# Nanobody variants against NADH-quinone oxidoreductase subunit C from Bacillales

Target sequence: MEEHVQLTPLERYVTRIGEKFGESAIENAYINELAKHVPTLVIQKEQWKEVARFLKEDESLHFEYLSNLHGIDYEDRMEMYYHFYSYKHRQNLAVKIVLPRENPSVCSVAEIWGGADWSERETYDLLGIHFAGHPNLTRIMLPDDWVGYPLRKDYVEYDEEV

Starting nanobody, numbered sequentially along the chain: QVQLVESGGGSVQAGGSLRLSCAASGVDGSFDPYGWFRQAPGKQREFVAAIFSETGSIYYADSVKGRFTITRDNAKNTMYLQMDSLKPEDTAVYYCNAKLHPNRTTSYDYWGQGTQVTVSS

A model of the two together, with the target as the first chain:
Amino acid sequence: MEEHVQLTPLERYVTRIGEKFGESAIENAYINELAKHVPTLVIQKEQWKEVARFLKEDESLHFEYLSNLHGIDYEDRMEMYYHFYSYKHRQNLAVKIVLPRENPSVCSVAEIWGGADWSERETYDLLGIHFAGHPNLTRIMLPDDWVGYPLRKDYVEYDEEV
Amino acid sequence: QVQLVESGGGSVQAGGSLRLSCAASGVDGSFDPYGWFRQAPGKQREFVAAIFSETGSIYYADSVKGRFTITRDNAKNTMYLQMDSLKPEDTAVYYCNAKLHPNRTTSYDYWGQGTQVTVSS
Repeated sequence: MEEHVQLTPLERYVTRIGEKFGESAIENAYINELAKHVPTLVIQKEQWKEVARFLKEDESLHFEYLSNLHGIDYEDRMEMYYHFYSYKHRQNLAVKIVLPRENPSVCSVAEIWGGADWSERETYDLLGIHFAGHPNLTRIMLPDDWVGYPLRKDYVEYDEEV
Repeated sequence: QVQLVESGGGSVQAGGSLRLSCAASGVDGSFDPYGWFRQAPGKQREFVAAIFSETGSIYYADSVKGRFTITRDNAKNTMYLQMDSLKPEDTAVYYCNAKLHPNRTTSYDYWGQGTQVTVSS
């Protein structure tokens, strides 16, 4: 006997994305209790751009608003964090992308959400995460000749040359 | 002509506090981001803190996180750095910096003259 059980928002997101991209696209799924219980997905970085486009375009997901974007350095890895909201469905979603520390790179979502343009440059400038396909990935805060990325955990201050 | 003027530097005992101000004058546009940098003797210039007003993001170097607070008063075109729990290692000349972006591909970079902060043990 099968009962018709109403899915949680997280279960709906997992089901919908899994149907489109396969189960391997989602590396982890959980409720982030420390962040207002936001449903959170860890998405495979190689599929991120296609998944991101689907998040906005799919009528049942319809995440038209990117409310927060930032990078995090955890010493052993880097992560991108994105927070989305759907006004149509009154639902939220956080996405994390796990990145290596060596040459961290992820696809830009600036062509999908225009608000990502500046935030991706900000992240690149301070953490050195590259956003493939970004239309103008240059520094905003640090001078062009600045060596390194000061928010990295392995950032080293150098003595002044003589 | 654009000028950034720091104030609030001085000498303080370890564990003390100082508040730096950076006032922008001669401006006819919006600066974003604003930042604080510092340079200790024999060291290269170090990033301290930044405000990105467009995104609402605030960043701190690990060496000052939890002790320093950057704020901005847009009406006065002034940025502040509250420095608490000061250590001798914070001794440096502190510089404010502001960027003016007339478009997304062009930027102008303005620096203050610096203000000395000295923390005695």

All structures and binding outcomes here were computed rather than measured.

## 1. Positions 34 and 57

With threonine in place of Tyr34 and proline in place of Ser57, predicted binding was greatly diminished. No reliable pose emerged. Proline could not donate serine's hydrogen bond to target Glu122, a plausible cost, while Tyr34 had only grazed target Met141.

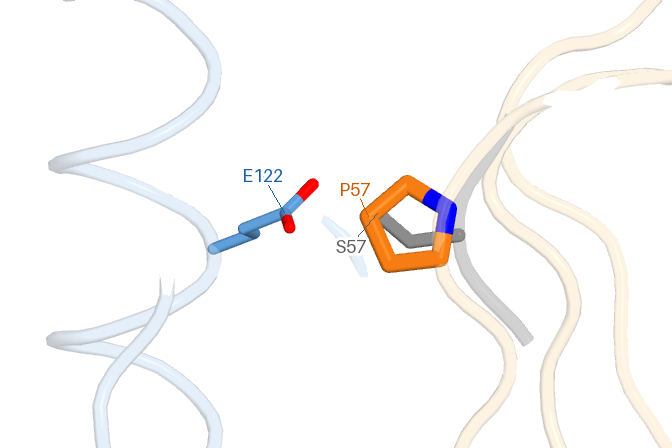
Proline in place of Ser57 near target Glu122, with the old side chain gray, the new one orange and target residues blue. In every panel, a dashed line is a polar contact in that particular model; the description keeps to bonds found in a majority of the models.

## 2. Positions 55 and 105

Under leucine in place of Thr55 and tyrosine in place of Thr105, modelled binding was impaired. Leu55 lay against target residues 66–69, giving up threonine's hydrogen bond to target Glu122. Tyr105's new packing on target Asn136 apparently did not compensate.

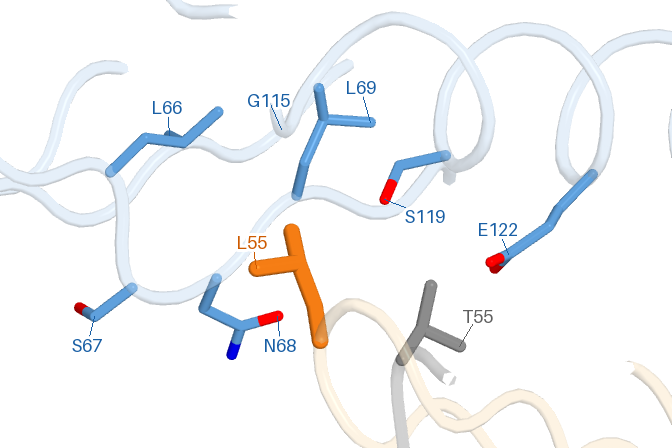
Leucine in place of Thr55, with target Leu66 to Leu69 and Glu122.

## 3. Positions 35 and 50

The predicted effect of aspartate in place of Gly35 and serine in place of Ala50 was severely detrimental. The complex could not be modelled confidently. Both original residues bordered target Met141, whose nonpolar side chain probably disfavored polar neighbors.

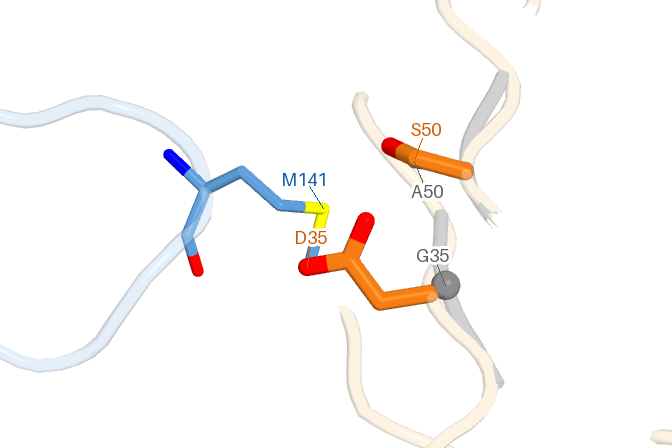
Aspartate in place of Gly35 and serine in place of Ala50 near target Met141, overlaid on the earlier pose.

## 4. Positions 57 and 104

Given arginine in place of Ser57 and lysine in place of Arg104, the variant was expected to roughly equal the incumbent in binding. Arg57 replaced a hydrogen bond to target Glu122 with a salt bridge and reached target Asn68, Leu69 and His70. Lys104 traded packing on target Trp118 for a salt bridge with Asp117. Gains and losses may have cancelled, and the starting design stayed.

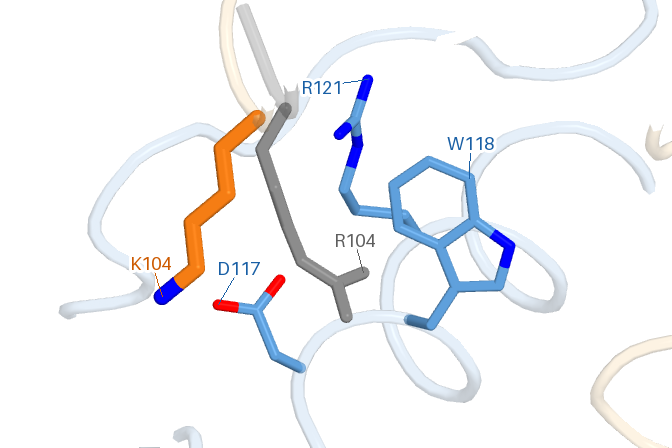
Lysine in place of Arg104, with target Asp117, Trp118 and Arg121.

## 5. Positions 52 and 55

Threonine in place of Phe52 and leucine in place of Thr55 rendered the binder far less sticky in the prediction. No dependable pose remained. Phe52 had spanned target Glu122, Leu126, Ile140 and Met141, a surface probably too broad for threonine.

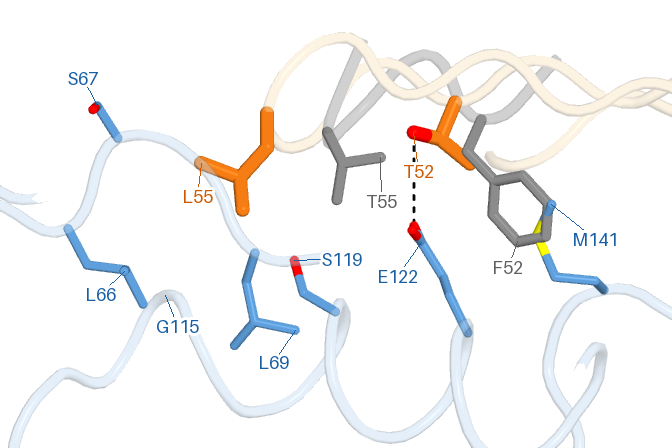
Threonine in place of Phe52 and leucine in place of Thr55, with target Glu122 and Met141.

## 6. Positions 50 and 99

Isoleucine in place of both Ala50 and Lys99 read as a large loss in predicted affinity. The pose became uncertain. Both originals had contacted target Met141; isoleucine could not reproduce lysine's hydrogen bond to its backbone and may have crowded position 50.

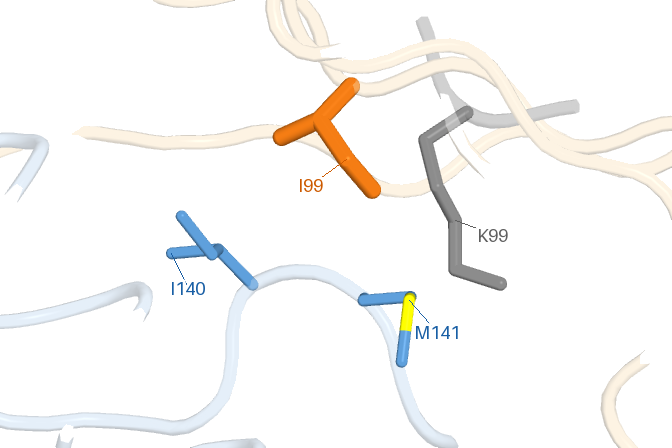
Isoleucine in place of Lys99, with target Ile140 and Met141.

## 7. Positions 54 and 59

With methionine in place of Glu54 and leucine in place of Tyr59, computed binding fell sharply. No convincing complex formed. Glu54 had rested on target Trp118, while Tyr59 had covered target Leu126 and Leu151 and hydrogen-bonded to Glu122. Leucine's lack of a polar tip may have mattered.

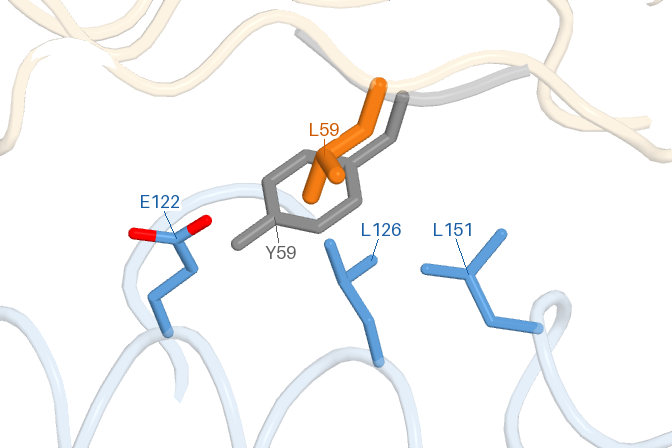
Leucine in place of Tyr59, with target Glu122, Leu126 and Leu151.

## 8. Positions 35 and 52

Predicted binding under proline in place of Gly35 and isoleucine in place of Phe52 was badly impaired. The model found no trustworthy pose. Proline may have strained the backbone, and isoleucine lacked the flat ring that had covered target Ile140 and Met141.

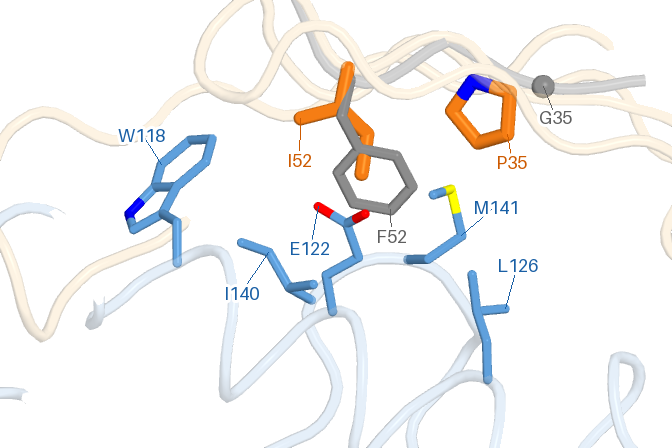
Proline in place of Gly35 and isoleucine in place of Phe52, with target Ile140 and Met141.

## 9. Positions 35 and 52

The modelled effect of leucine in place of both Gly35 and Phe52 was strongly detrimental. Leu52 reached target Trp118 but lost Leu126 and Ile140. Leu35 pressed on target Met141, while binder Phe37 lost that contact, suggesting the added bulk disturbed the fit.

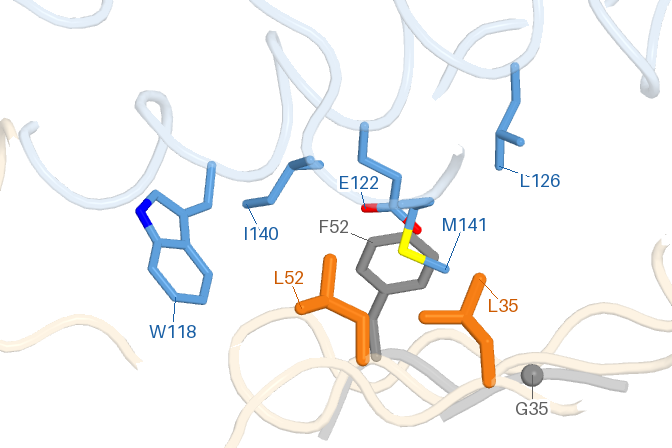
Leucine in place of Gly35 and Phe52, with target Trp118, Leu126, Ile140 and Met141.

## 10. Positions 54 and 109

Given arginine in place of Glu54 and glutamate in place of Asp109, the variant was expected to surpass the incumbent in binding. Arg54 kept the contact with target Trp118, and its positive charge may have suited that ring and the acidic surroundings. The longer Glu109 rested on target Pro143, which aspartate had only brushed. Both swaps were carried forward, their contributions unseparated.

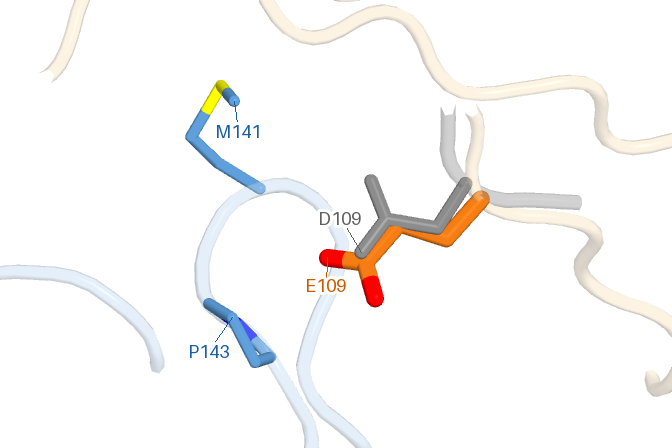
Glutamate in place of Asp109, with target Met141 and Pro143.

## 11. Positions 55 and 57

Arginine in place of Thr55 and threonine in place of Ser57 left the modelled binder much less sticky. Arg55 formed a salt bridge with target Glu122, and Thr57 retained serine's hydrogen bond to it. Binder Asp62 lost its salt bridge to target Lys153, but the contacts did not explain so large a drop.

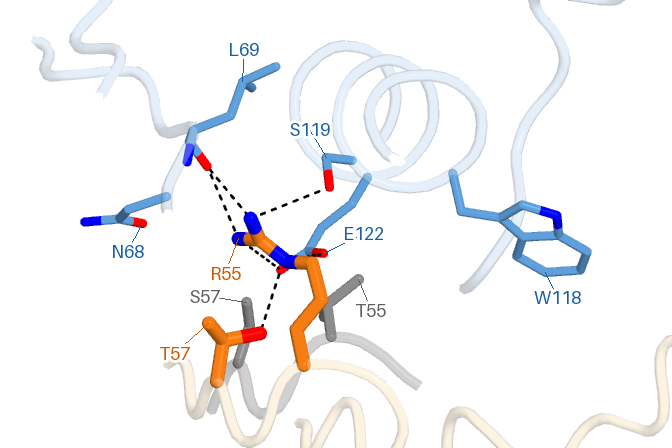
Arginine in place of Thr55 and threonine in place of Ser57, with target Leu69, Ser119 and Glu122.

## 12. Positions 52 and 57

Leucine in place of Phe52 and aspartate in place of Ser57 amounted to a steep loss in predicted affinity. No credible pose survived. Besides removing the ring, the swaps replaced a hydrogen-bond donor to target Glu122 with a negative charge that probably repelled it.

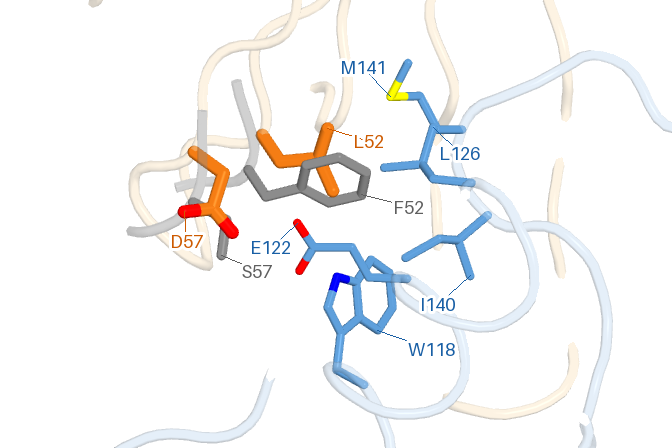
Leucine in place of Phe52 and aspartate in place of Ser57, with target Glu122, Leu126 and Met141.

## 13. Positions 101 and 109

With tyrosine in place of His101 and aspartate in place of Glu109, predicted binding was enhanced. Tyr101 preserved histidine's packing on target Trp118 and Ile140 and added a hydrogen bond to the Ile140 backbone, the likeliest source of the gain. The restored Asp109 made no stable contact, suggesting that packing on target Pro143 from here was dispensable. This variant became the incumbent.

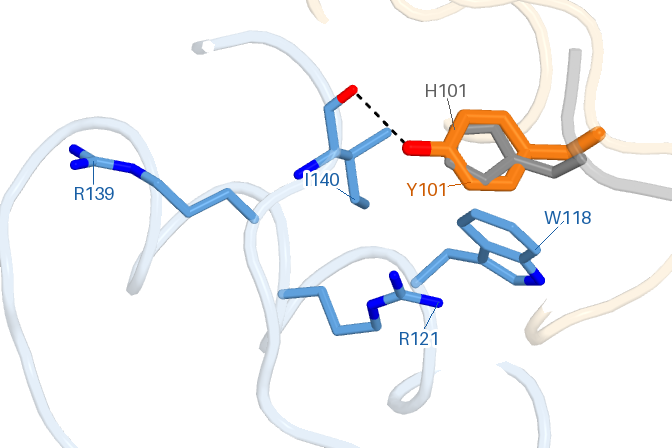
Tyrosine in place of His101, with target Trp118 and Ile140.

## 14. Positions 35 and 52

Computed binding under isoleucine in place of Gly35 and tyrosine in place of Phe52 was heavily impaired. The pose was unreliable even with an aromatic ring retained. Either the added hydroxyl or isoleucine's bulk could have disrupted the fit around target Met141.

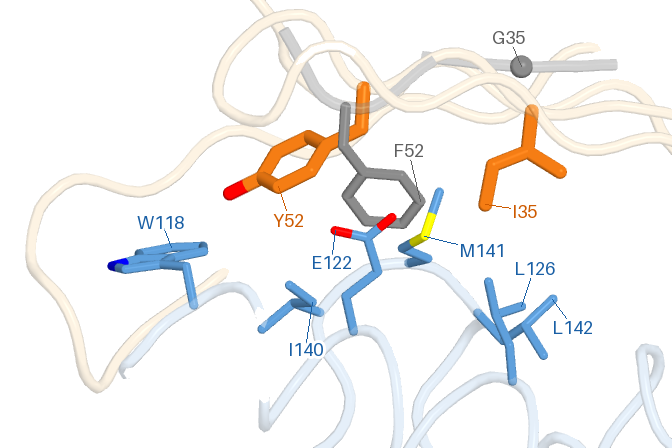
Isoleucine in place of Gly35 and tyrosine in place of Phe52, with target Leu126, Ile140 and Met141.

## 15. Positions 52 and 54

The effect of leucine in place of Phe52 and glutamine in place of Arg54 on predicted binding was very unfavorable. Leu52 again gained target Trp118 at the expense of Leu126 and Ile140. Gln54 still touched target Trp118 but carried no charge, so both swaps may have contributed.

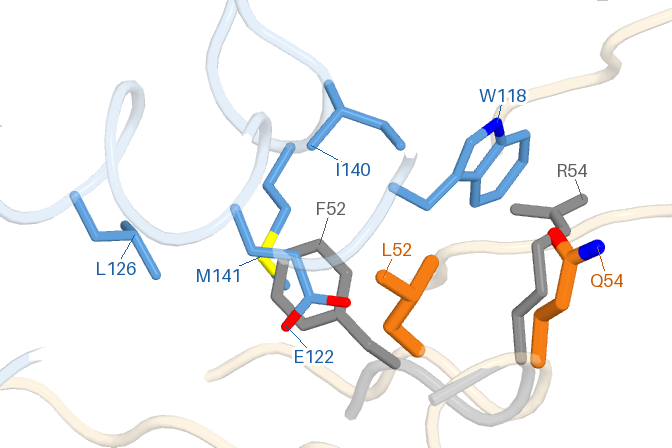
Leucine in place of Phe52 and glutamine in place of Arg54, with target Trp118, Leu126 and Ile140.

## 16. Positions 34 and 101

Given histidine in place of Tyr34 and tryptophan in place of Tyr101, the variant was expected to bind far more weakly than the incumbent. Trp101 still covered target Trp118 and Ile140 but lost the backbone hydrogen bond. His34, like tyrosine, only skimmed target Met141, though it may have altered the nanobody's own packing.

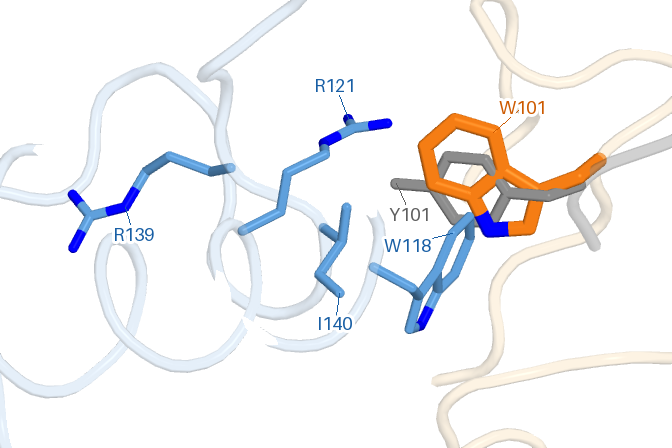
Tryptophan in place of Tyr101, with target Trp118 and Ile140.

## 17. Positions 59 and 107

Arginine in place of Tyr59 and lysine in place of Ser107 made the binder stickier in the prediction. Arg59 turned a hydrogen bond with target Glu122 into a salt bridge while still lying against Leu126 and Leu151. Lys107 paired with target Asp144, where serine had lacked any lasting contact. Either charge pair could have helped, and both swaps were kept.

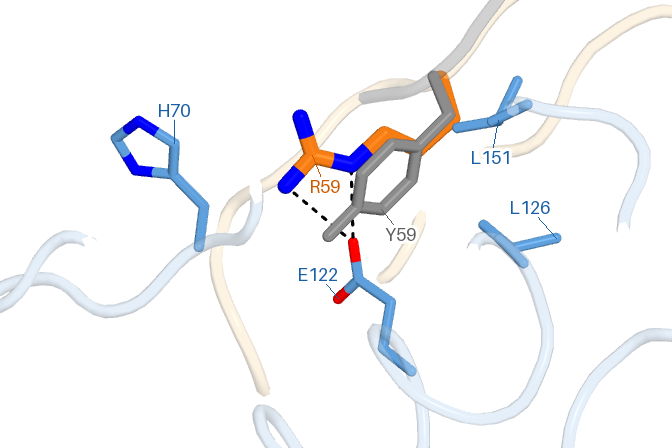
Arginine in place of Tyr59, with target Glu122, Leu126 and Leu151.

## What the target favored

Variant 17 was the best overall, with a confidently modelled interface and far better predicted binding than the start. It carried four net changes: Arg54, Arg59, Tyr101 and Lys107.

Final sequence: QVQLVESGGGSVQAGGSLRLSCAASGVDGSFDPYGWFRQAPGKQREFVAAIFSRTGSIRYADSVKGRFTITRDNAKNTMYLQMDSLKPEDTAVYYCNAKLYPNRTTKYDYWGQGTQVTVSS

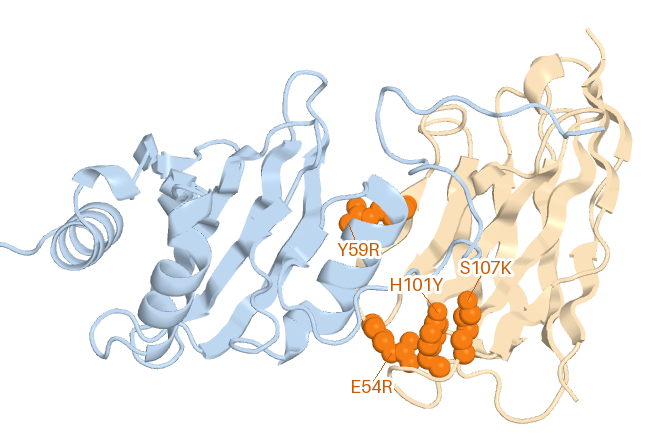
The final complex, with the target pale blue, the binder pale orange and side chains that differ from the start as orange spheres.

The predictions favored a close nonpolar fit around target Ile140 and Met141, supplied by binder Pro33, Phe37, Ala50 and Phe52. Binder Lys99 and Tyr101 combined packing with hydrogen bonds to that stretch of backbone. Around target Glu122, they favored the small hydroxyl residues Thr55 and Ser57, with long, positive Arg59 alongside. Binder Arg54 met target Trp118, while Arg104 and Lys107 paired with target Asp117 and Asp144. Framework Gly42 and Gln44 held target Glu160 and Tyr158 through backbone hydrogen bonds.

The predictions argued against replacing binder Tyr34, Gly35, Ala50, Phe52 or Thr55, and against an acid facing target Glu122. Swaps always came in pairs, so these warnings remained inferences, best supported at positions 35 and 52. Positive charge was no general remedy either: the variant with Arg55 gained a salt bridge yet fell far behind in predicted binding.